Antibody variants against PqqD

The binder covered a mostly helical surface of the bacterial pyrroloquinoline quinone biosynthesis protein PqqD. At its center lay a helix mixing acidic and hydrophobic side chains, flanked by the target's N-terminal segment and a short strand. The binder, an antibody Fv, met this surface through its heavy-chain loops.

Target sequence: MEPTDLKDLTFSKKEDFVTREIAGETIIVPIRKQAGDLESIYTLNELGTTIWGMIDGKTKVSKIIEAIHENYNTSRENAARDVVEFLQSLEEARLIQSSK

Starting design: VH: EVQLVESGGGLVQPGGSLRLSCAASGFKFLLYSMNWVRQAPGKGLEWVGEITPSVFDYTTHYAESVKGRFTISRDDSKNSLYLQMNSLKTEDTAVYYCARFVDNSNPFVDLPPIRDPWGQGTTVTVSS VL: DIVMTQTPLSLSVTPGQPASISCKSSQSLVDSDGNTKLNWVLQKPGQSPQRLIYEASNRDSGVPDRFSGSGSGTDFTLKISRVEAEDVGVYYCMQLYGRVTFGQGTKLEIK

Modelled complex:
């Protein structure tokens, strides 16, 4: 049963893409026609790369938000907004899926 | 494909109540704030209200014209958005849309913009 | 609430000619991060609304480059460099800075 509270949800990366970290940033490359929704190479900045590393099927969204709040000089409210907006961008691009 | 489908519209008398539903598919509904927008016959768009995701405690906001009479709720397990309309007035007659409005100012990623899907609308007529 | 005022409310344009729509907000739409919370939305006849422009000047996917948005703080403009028959409909400016509000709409017709 999938959680209905976003704070308890985990996300994992979809398998149709390859990612590589270069100089603290992440490059996302689609794999063949299975990535039909992505036609280009995409980049994540340093903060985006950090959040991306926590999208591992195990880390709850609440823990991602807490990690960003603790490791960056930002309020918990701002951290929550930034994490949620980032997840929305990744979900729209079909790069992630919910797991548990 | 991303879809929003409204239902529950109809004819109702002034002072009556009606409950609208919006079924979402093709996206992870629980990530997003959801909105109701209405359009009276021959008139422009009027925002009715919003409900935030669970991470923001399902906080709701309403236009002054409906505050106290309308209640927005959601059921993330059913990917559904609701509008409970009470004490209806003739000026509430409109096509009601559900819509997703997102902030595309995320600085962390070079990705395509997040789309703002709208449903097809459901018609509410408030008349004696 | 933030009041959005559109002018004109109606346009009748010869095909191939330019069109310009103004939108003024009762307060600045620029947030603390410098982002401008202004979209342009088109409702074609018989259809649901659809976003054309986000963040004042960015075209949505599939929107022709004859559409351009510009503006600062409280004053915004949507321009169509050459109007085509498919551009008919009602154009709304929409702010997302506070509680969402729309302009009155500008109906574009072909002469």
């Amino acid at each position: 049963m999938e959680p209905t509270d976003l704070k308890d949800l985990t996300f994992s990366k979809k398998e149709d893409f390859v990612t590589r970290e270069i100089a603290g940033e992440t490059i996302i490359v689609p794999i063949r026609k299975q990535a039909g929704d992505l036609e280009s190479i995409y980049t994540l900045n340093e903060l985006g790369t950090t959040i991306w590393g926590m999208i591992d099927g195990k880390t709850k969204v609440s823990k991602i938000i807490e990690a960003i709040h603790e490791n960056y000089n930002t309020s918990r409210e701002n951290a929550a907004r930034d994490v949620v907006e980032f997840l929305q961008s990744l979900e729209e691009a079909r790069l992630i899926q919910s797991s548990k | 494909e991303v879809q929003l489908v409204e239902s529950g519209g109809g004819l109702v008398q002034p002072g009556g109540s009606l409950r609208l539903s919006c079924a979402a598919s093709g996206f992870k509904f629980l990530l997003y704030s959801m909105n109701w927008v209405r359009q009276a016959p021959g008139k422009g768009l009027e925002w009715v209200g919003e409900i935030t995701p669970s991470v923001f405690d399902y906080t709701t906001h309403y236009a002054e014209s409906v505050k106290g009479r309308f209640t927005i709720s959601r059921d993330d397990s059913k990917n559904s958005l609701y509008l409970q309309m009470n004490s209806l007035k003739t000026e509430d007659t409109a096509v009601y849309y559900c819509a997703r409005f997102v902030d595309n100012s995320n600085p962390f990623v070079d990705l395509p913009p997040i789309r703002d899907p709208w449903g097809q609308g459901t018609t509410v007529t408030v008349s004696s | 609430d933030i009041v959005m005022t559109q002018t004109p409310l109606s346009l009748s344009v010869t095909p191939g000619q330019p069109a310009s729509i103004s939108c003024k907000s009762s307060q600045s739409l620029v947030d603390s991060d410098g982002n401008t919370k202004l979209n342009w939305v088109l409702q074609k006849p018989g259809q649901s609304p659809q976003r054309l422009i986000y963040e004042a000047s960015n075209r949505d996917s599939g929107v022709p480059d004859r559409f351009s948005g510009s503006g600062s703080g409280t004053d915004f403009t949507l321009k169509i460099s050459r109007v085509e028959a498919e551009d008919v409909g009602v154009y709304y400016c929409m702010q997302l800075y506070g509680r969402v509000t729309f302009g009155q709409g500008t109906k574009l017709e072909i002469k």

None of these antibodies was made or assayed, so all structures and outcomes are predictions. The prefixes H: and L: denote the binder's heavy and light chains, each numbered sequentially, and residues without a prefix belong to the target. Each step was built on the best design so far and compared with it.

Step 1. Variant H:I114N behaved in the model as a compromised binder and was dropped. In CDR-H3, isoleucine had rested against Q88, S89 and E92 on the central helix, whereas asparagine reached only E92. A polar amide probably covered this patch less well than a branched hydrocarbon.

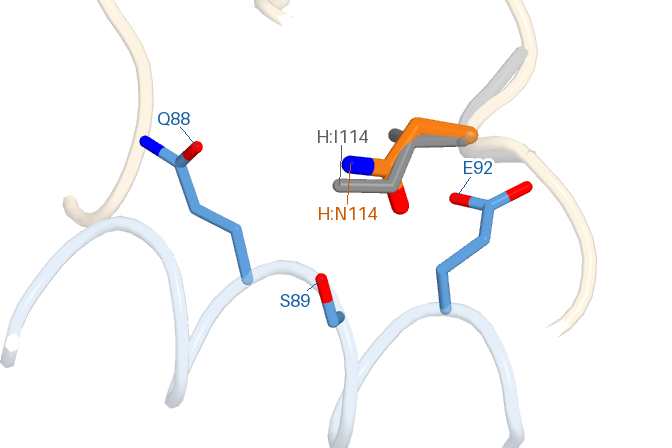
H:I114N beside target Q88, S89 and E92, with the old side chain gray, the new one orange and target residues blue. Each close-up shows one of several predicted models, with close polar atoms joined by dashes; a bond that most other predictions lack is treated as absent in the text.

Step 2. Per the model, H:P112L probably lowered affinity sharply, so proline stayed. Its ring had lain against Y42, while leucine could not be placed reliably. Proline may have helped hold CDR-H3 in shape, though no dependable structure was available to support this.

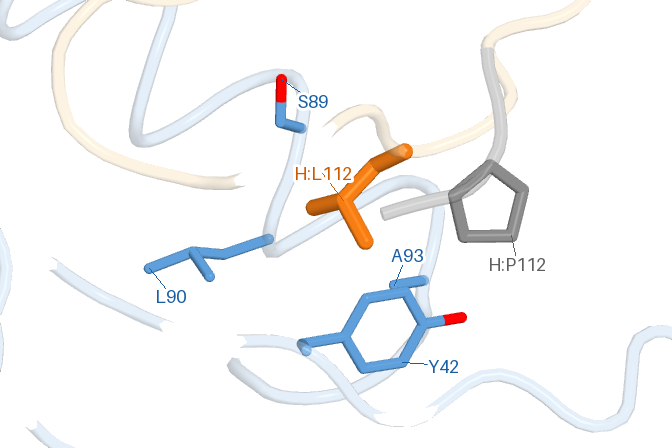
H:P112L with target Y42, S89, L90 and A93.

Step 3. Incorporating H:D110Y was predicted to leave affinity about the same, and it was not kept. This CDR-H3 aspartate had formed a backbone-to-backbone hydrogen bond with T43 on the strand. Tyrosine leaned against T43 instead, apparently an even trade.

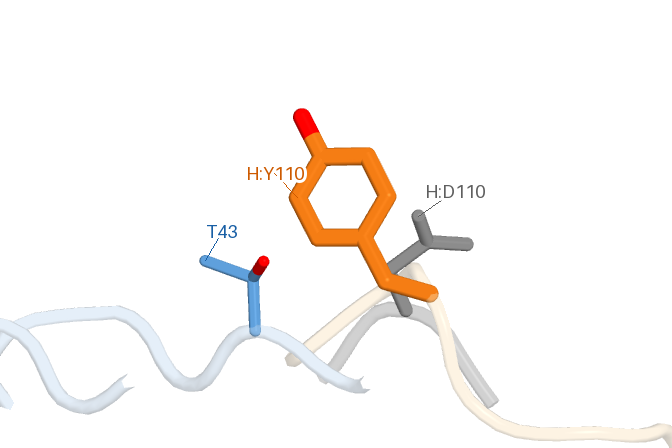
H:D110Y next to target T43.

Step 4. H:P107K gave a better predicted binder, which became the best design so far. Lysine kept the hydrogen bond from the CDR-H3 backbone to N45 and added salt bridges to D82 and E85. Matching this acidic patch seemingly outweighed the hydrogen bonds lost from H:Y32 to Q88, H:N106 to E85 and H:R115 to E92.

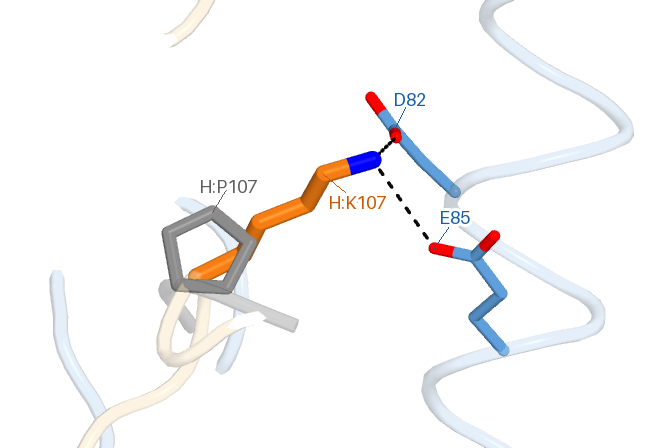
H:P107K with target D82 and E85.

Step 5. Variant H:K28A was modelled as roughly equivalent to the best design so far and was set aside. In CDR-H1, alanine preserved the backbone hydrogen bond to E91 but gave up lysine's packing against E91 and S98 and its hydrogen bond to S98. Those contacts appeared to contribute little.

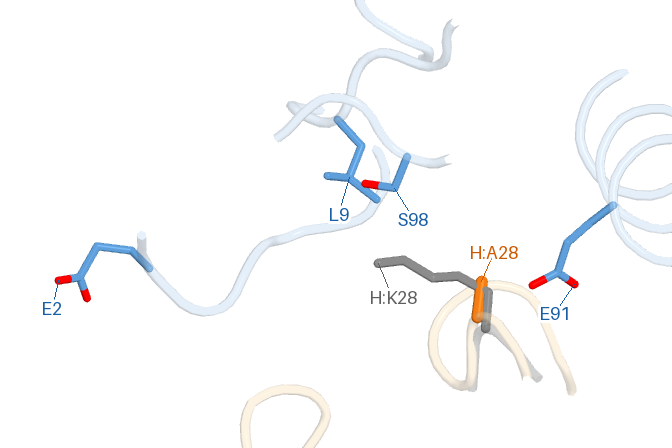
H:K28A with target E2, L9, E91 and S98.

Step 6. Per the model, H:F27K, H:D103Y and H:K107H together probably cut affinity steeply, and none was retained. In CDR-H1, H:K27 pressed against E91, which phenylalanine had only grazed, but brought a positive charge near R94. In CDR-H3, H:Y103 removed a negative charge near E85 along with most of that contact, and H:H107 kept the backbone bond to N45 without bridging to D82 or E85. H:K28 also lost its bond to E91, and H:L30 its contact with L6. The missing salt bridges were a plausible cause, but no replacement was tested alone.

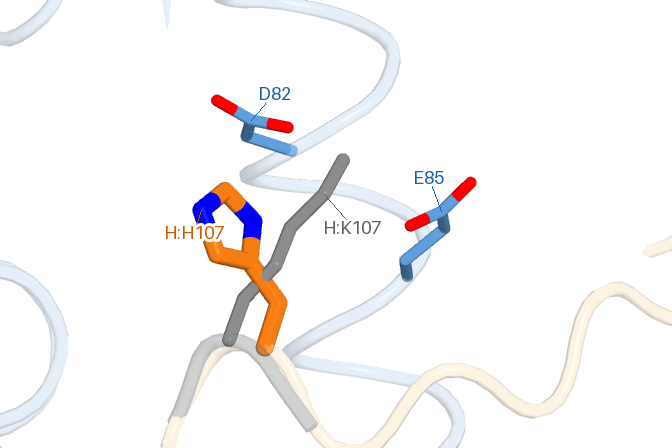
H:K107H with target D82 and E85.

Step 7. Incorporating H:Y32R was expected to reduce affinity greatly, so tyrosine remained. This CDR-H1 ring had lain against Q88 and hydrogen-bonded to E91. Arginine might have seemed suited to the acidic surroundings, but its position was too uncertain for contacts to explain the result.

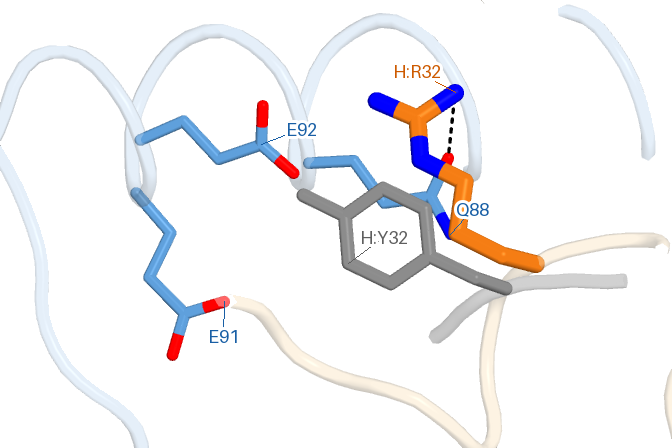
H:Y32R near target Q88, E91 and E92.

Step 8. H:L31F made a far worse predicted binder and was discarded. Like the CDR-H1 leucine, phenylalanine contacted L6, F11, L87, Q88 and E91 and kept the backbone bond to Q88. Elsewhere, H:K28 lost its bond to E91 and H:F108 gained contact with G48. These small shifts did not explain so large a drop, although the ring may have crowded a pocket sized for leucine.

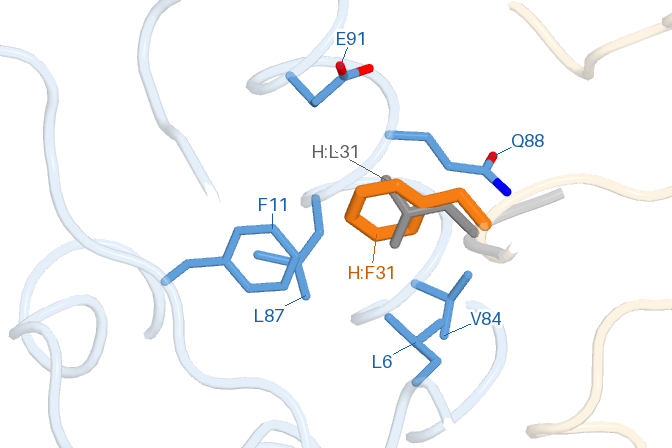
H:L31F among target L6, F11, V84, L87, Q88 and E91.

Step 9. Variant H:I114Y behaved computationally as a severely compromised binder and was rejected. Tyrosine held E92 but lost Q88 and S89, as asparagine had. The salt bridges from H:K107 to E85 and H:R115 to E92 also disappeared, though H:Y32 and H:N106 regained hydrogen bonds to the helix. The site seemed to prefer a moderate-sized aliphatic group to either an amide or a bulky ring.

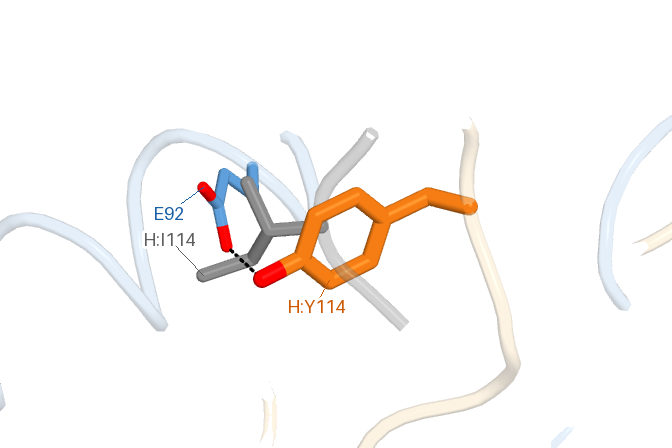
H:I114Y beside target E92, with the old binder overlaid on the new pose.

Step 10. Per the model, H:S54K probably had little effect on affinity, and serine was retained. In CDR-H2, serine had hydrogen-bonded to D5 and the backbone of L6, while lysine lay along D5 and formed a salt bridge with it. The new charge pair may only have offset those lost bonds and packing lost elsewhere, including H:L31 against F11.

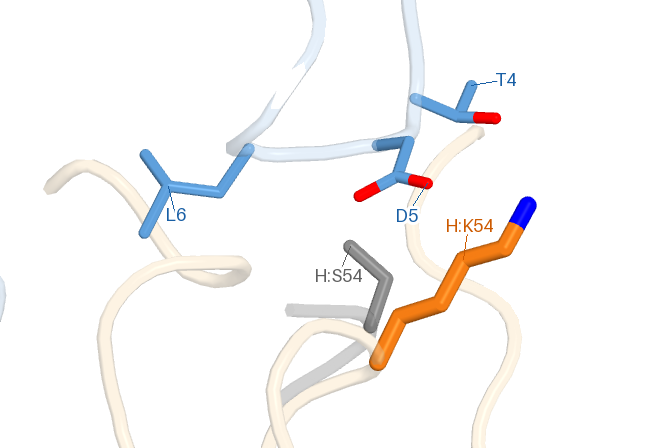
H:S54K with target T4, D5 and L6.

Step 11. Incorporating H:P113H was predicted to reduce affinity, and it was not adopted. Both residues merely brushed E92, but elsewhere in CDR-H3, H:K107 lost its bridge to E85, H:D103 left E85 and H:I114 left Q88, while H:N106 gained a hydrogen bond to S89. Proline probably mattered indirectly, by positioning its neighbors.

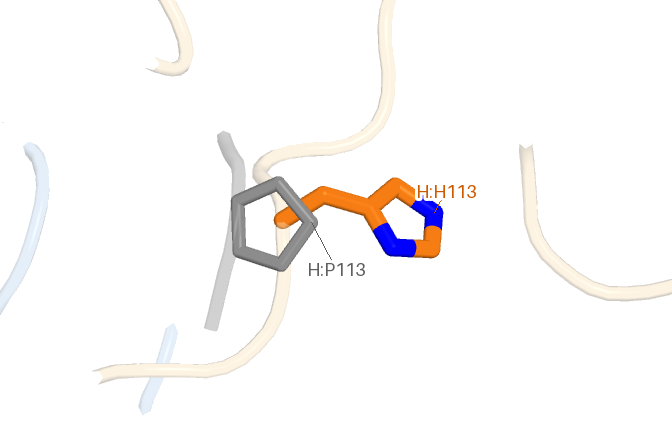
H:P113H, with no target residue close enough to be drawn.

Step 12. H:V109G produced a far better predicted binder and joined H:P107K in the best design so far. The CDR-H3 valine had sat against L44, whereas glycine only skimmed T43, L44 and N45. The adjacent H:D110 gained a further backbone hydrogen bond to T43, and H:L111 lost contact with S89. Glycine's small size and backbone freedom may have let the loop settle more comfortably along the strand.

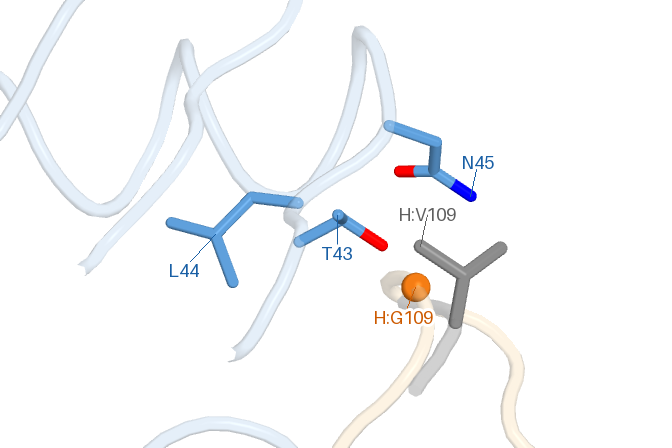
H:V109G alongside target T43, L44 and N45.

Step 13. Variant H:L111F behaved as a weaker binder in the model, so leucine stayed in CDR-H3. Phenylalanine kept L44 and F86 and reached S89, L90 and A93, but it left Y42, and H:P112 lost contact with A93. Its wider reach may have come at the cost of displacing that neighbor.

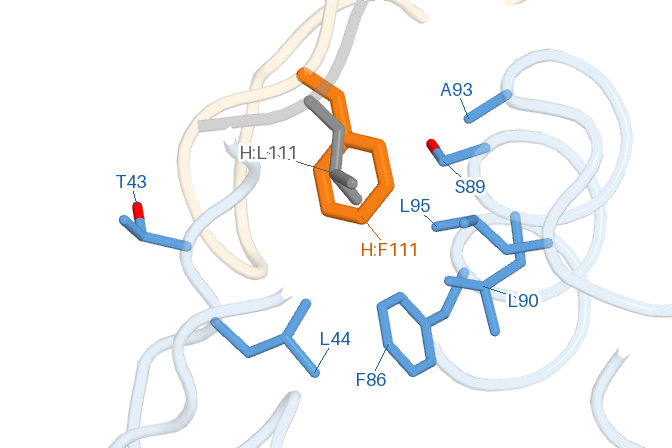
H:L111F among target T43, L44, F86, S89, L90, A93 and L95.

Step 14. Per the model, H:Y32L probably lowered affinity a great deal, and it was dropped. Leucine made only glancing contact with V84 and Q88 and could not supply tyrosine's hydrogen bond to E91. CDR-H1 contacts shifted as well: H:K28 gained a salt bridge to E91, but H:L30 lost T4 and H:L31 exchanged L87 for V84. Taken with the arginine variant, this suggested that the site needed tyrosine's pairing of a flat ring and a hydroxyl.

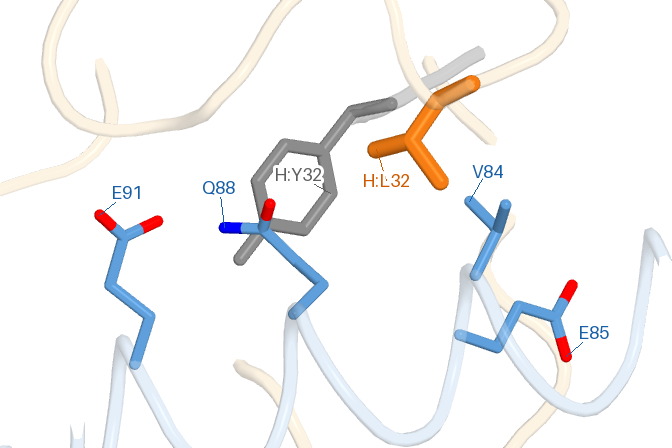
H:Y32L with target V84, E85, Q88 and E91.

Step 15. Incorporating H:K28N, H:P53V and H:I114L was predicted to boost affinity, and all were carried forward. H:N28 kept the backbone bond to E91 but lost lysine's links to E2 and S98. In CDR-H2, H:V53 met L6, where proline had made no lasting target contact, and H:L114 covered Q88, S89 and E92 as isoleucine had. Nearby, H:V55 traded K7 for I65 and V84, H:F56 left V84, and H:L30 reached D5. Better hydrophobic packing by CDR-H2 was a possible reason, but the gain could not be assigned to any single replacement.

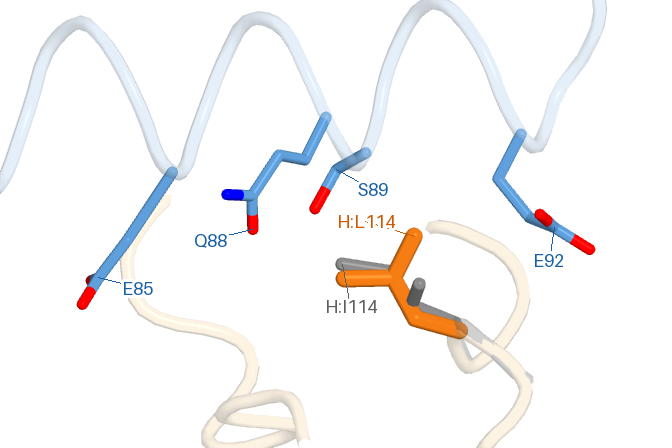
H:I114L with target E85, Q88, S89 and E92.

Step 16. H:D110N brought no appreciable change in predicted binding, and aspartate remained. Asparagine preserved the same backbone hydrogen bonds to T43. As with tyrosine earlier, removing the charge here seemed to matter little.

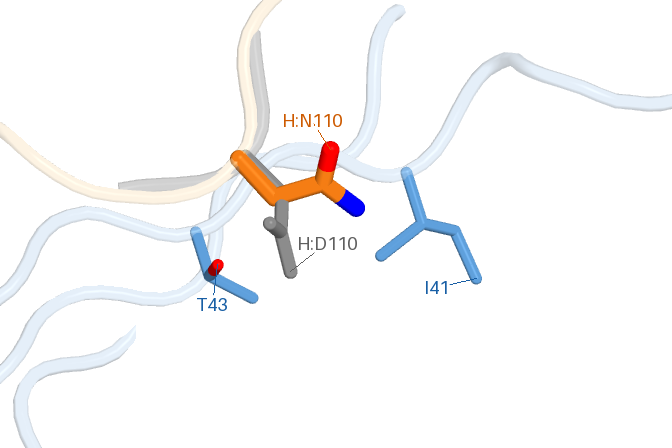
H:D110N near target I41 and T43.

Step 17. Variant H:F108Y was computed to bind about as well as the best design so far and was not taken up. Either CDR-H3 residue bonded backbone-to-backbone with N45 and nestled against L47, D82, E85 and F86. Tyrosine added a hydrogen bond to E85 while H:K107 lost its bridge to D82, and the effects may have cancelled.

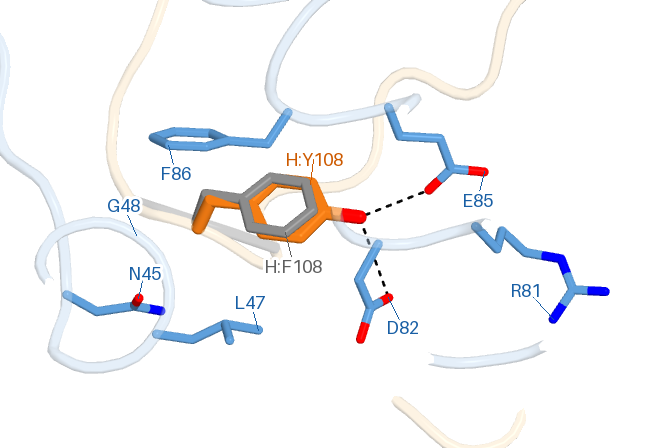
H:F108Y among target N45, L47, G48, R81, D82, E85 and F86.

The best design overall came from step 15 and carried H:K28N, H:P53V, H:P107K, H:V109G and H:I114L. It was predicted to bind far better than the start, with a confidently modelled interface.

Final design: VH: EVQLVESGGGLVQPGGSLRLSCAASGFNFLLYSMNWVRQAPGKGLEWVGEITVSVFDYTTHYAESVKGRFTISRDDSKNSLYLQMNSLKTEDTAVYYCARFVDNSNKFGDLPPLRDPWGQGTTVTVSS VL: DIVMTQTPLSLSVTPGQPASISCKSSQSLVDSDGNTKLNWVLQKPGQSPQRLIYEASNRDSGVPDRFSGSGSGTDFTLKISRVEAEDVGVYYCMQLYGRVTFGQGTKLEIK

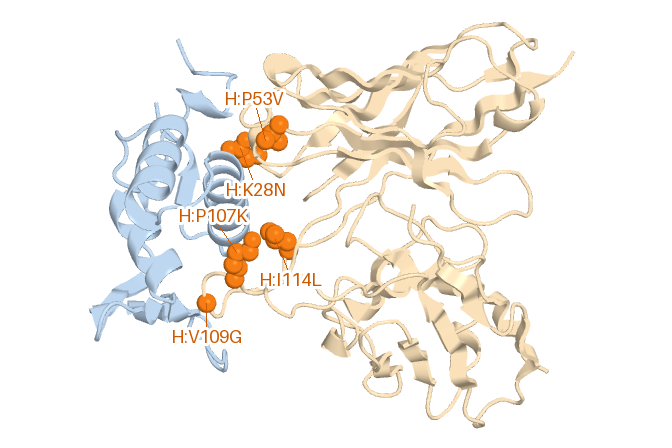
The final complex, with the target pale blue, the binder pale orange and side chains that differ from the start as orange spheres.

The predictions favored a CDR-H3 that paired its backbone with T43 and N45, with glycine at H:109 and lysine at H:107 facing D82 and E85. Its packing was best served by an aromatic ring at H:108, leucine at H:111, and isoleucine or leucine at H:114, supported by prolines at H:112 and H:113. In CDR-H1, they favored leucine at H:31 in the pocket around L6, F11 and L87, and tyrosine at H:32 against Q88 and E91. The preferred design also placed H:V53 and H:V55 against L6 and kept salt bridges from H:D57 to K7 and from H:R100 and H:R115 to E92, though these were not examined individually.

Positions H:28, H:54 and H:110 tolerated the replacements tried. The predictions argued against aromatic bulk at H:31, H:111 and H:114, a polar amide at H:114, and giving up H:Y32, H:P112 or H:P113.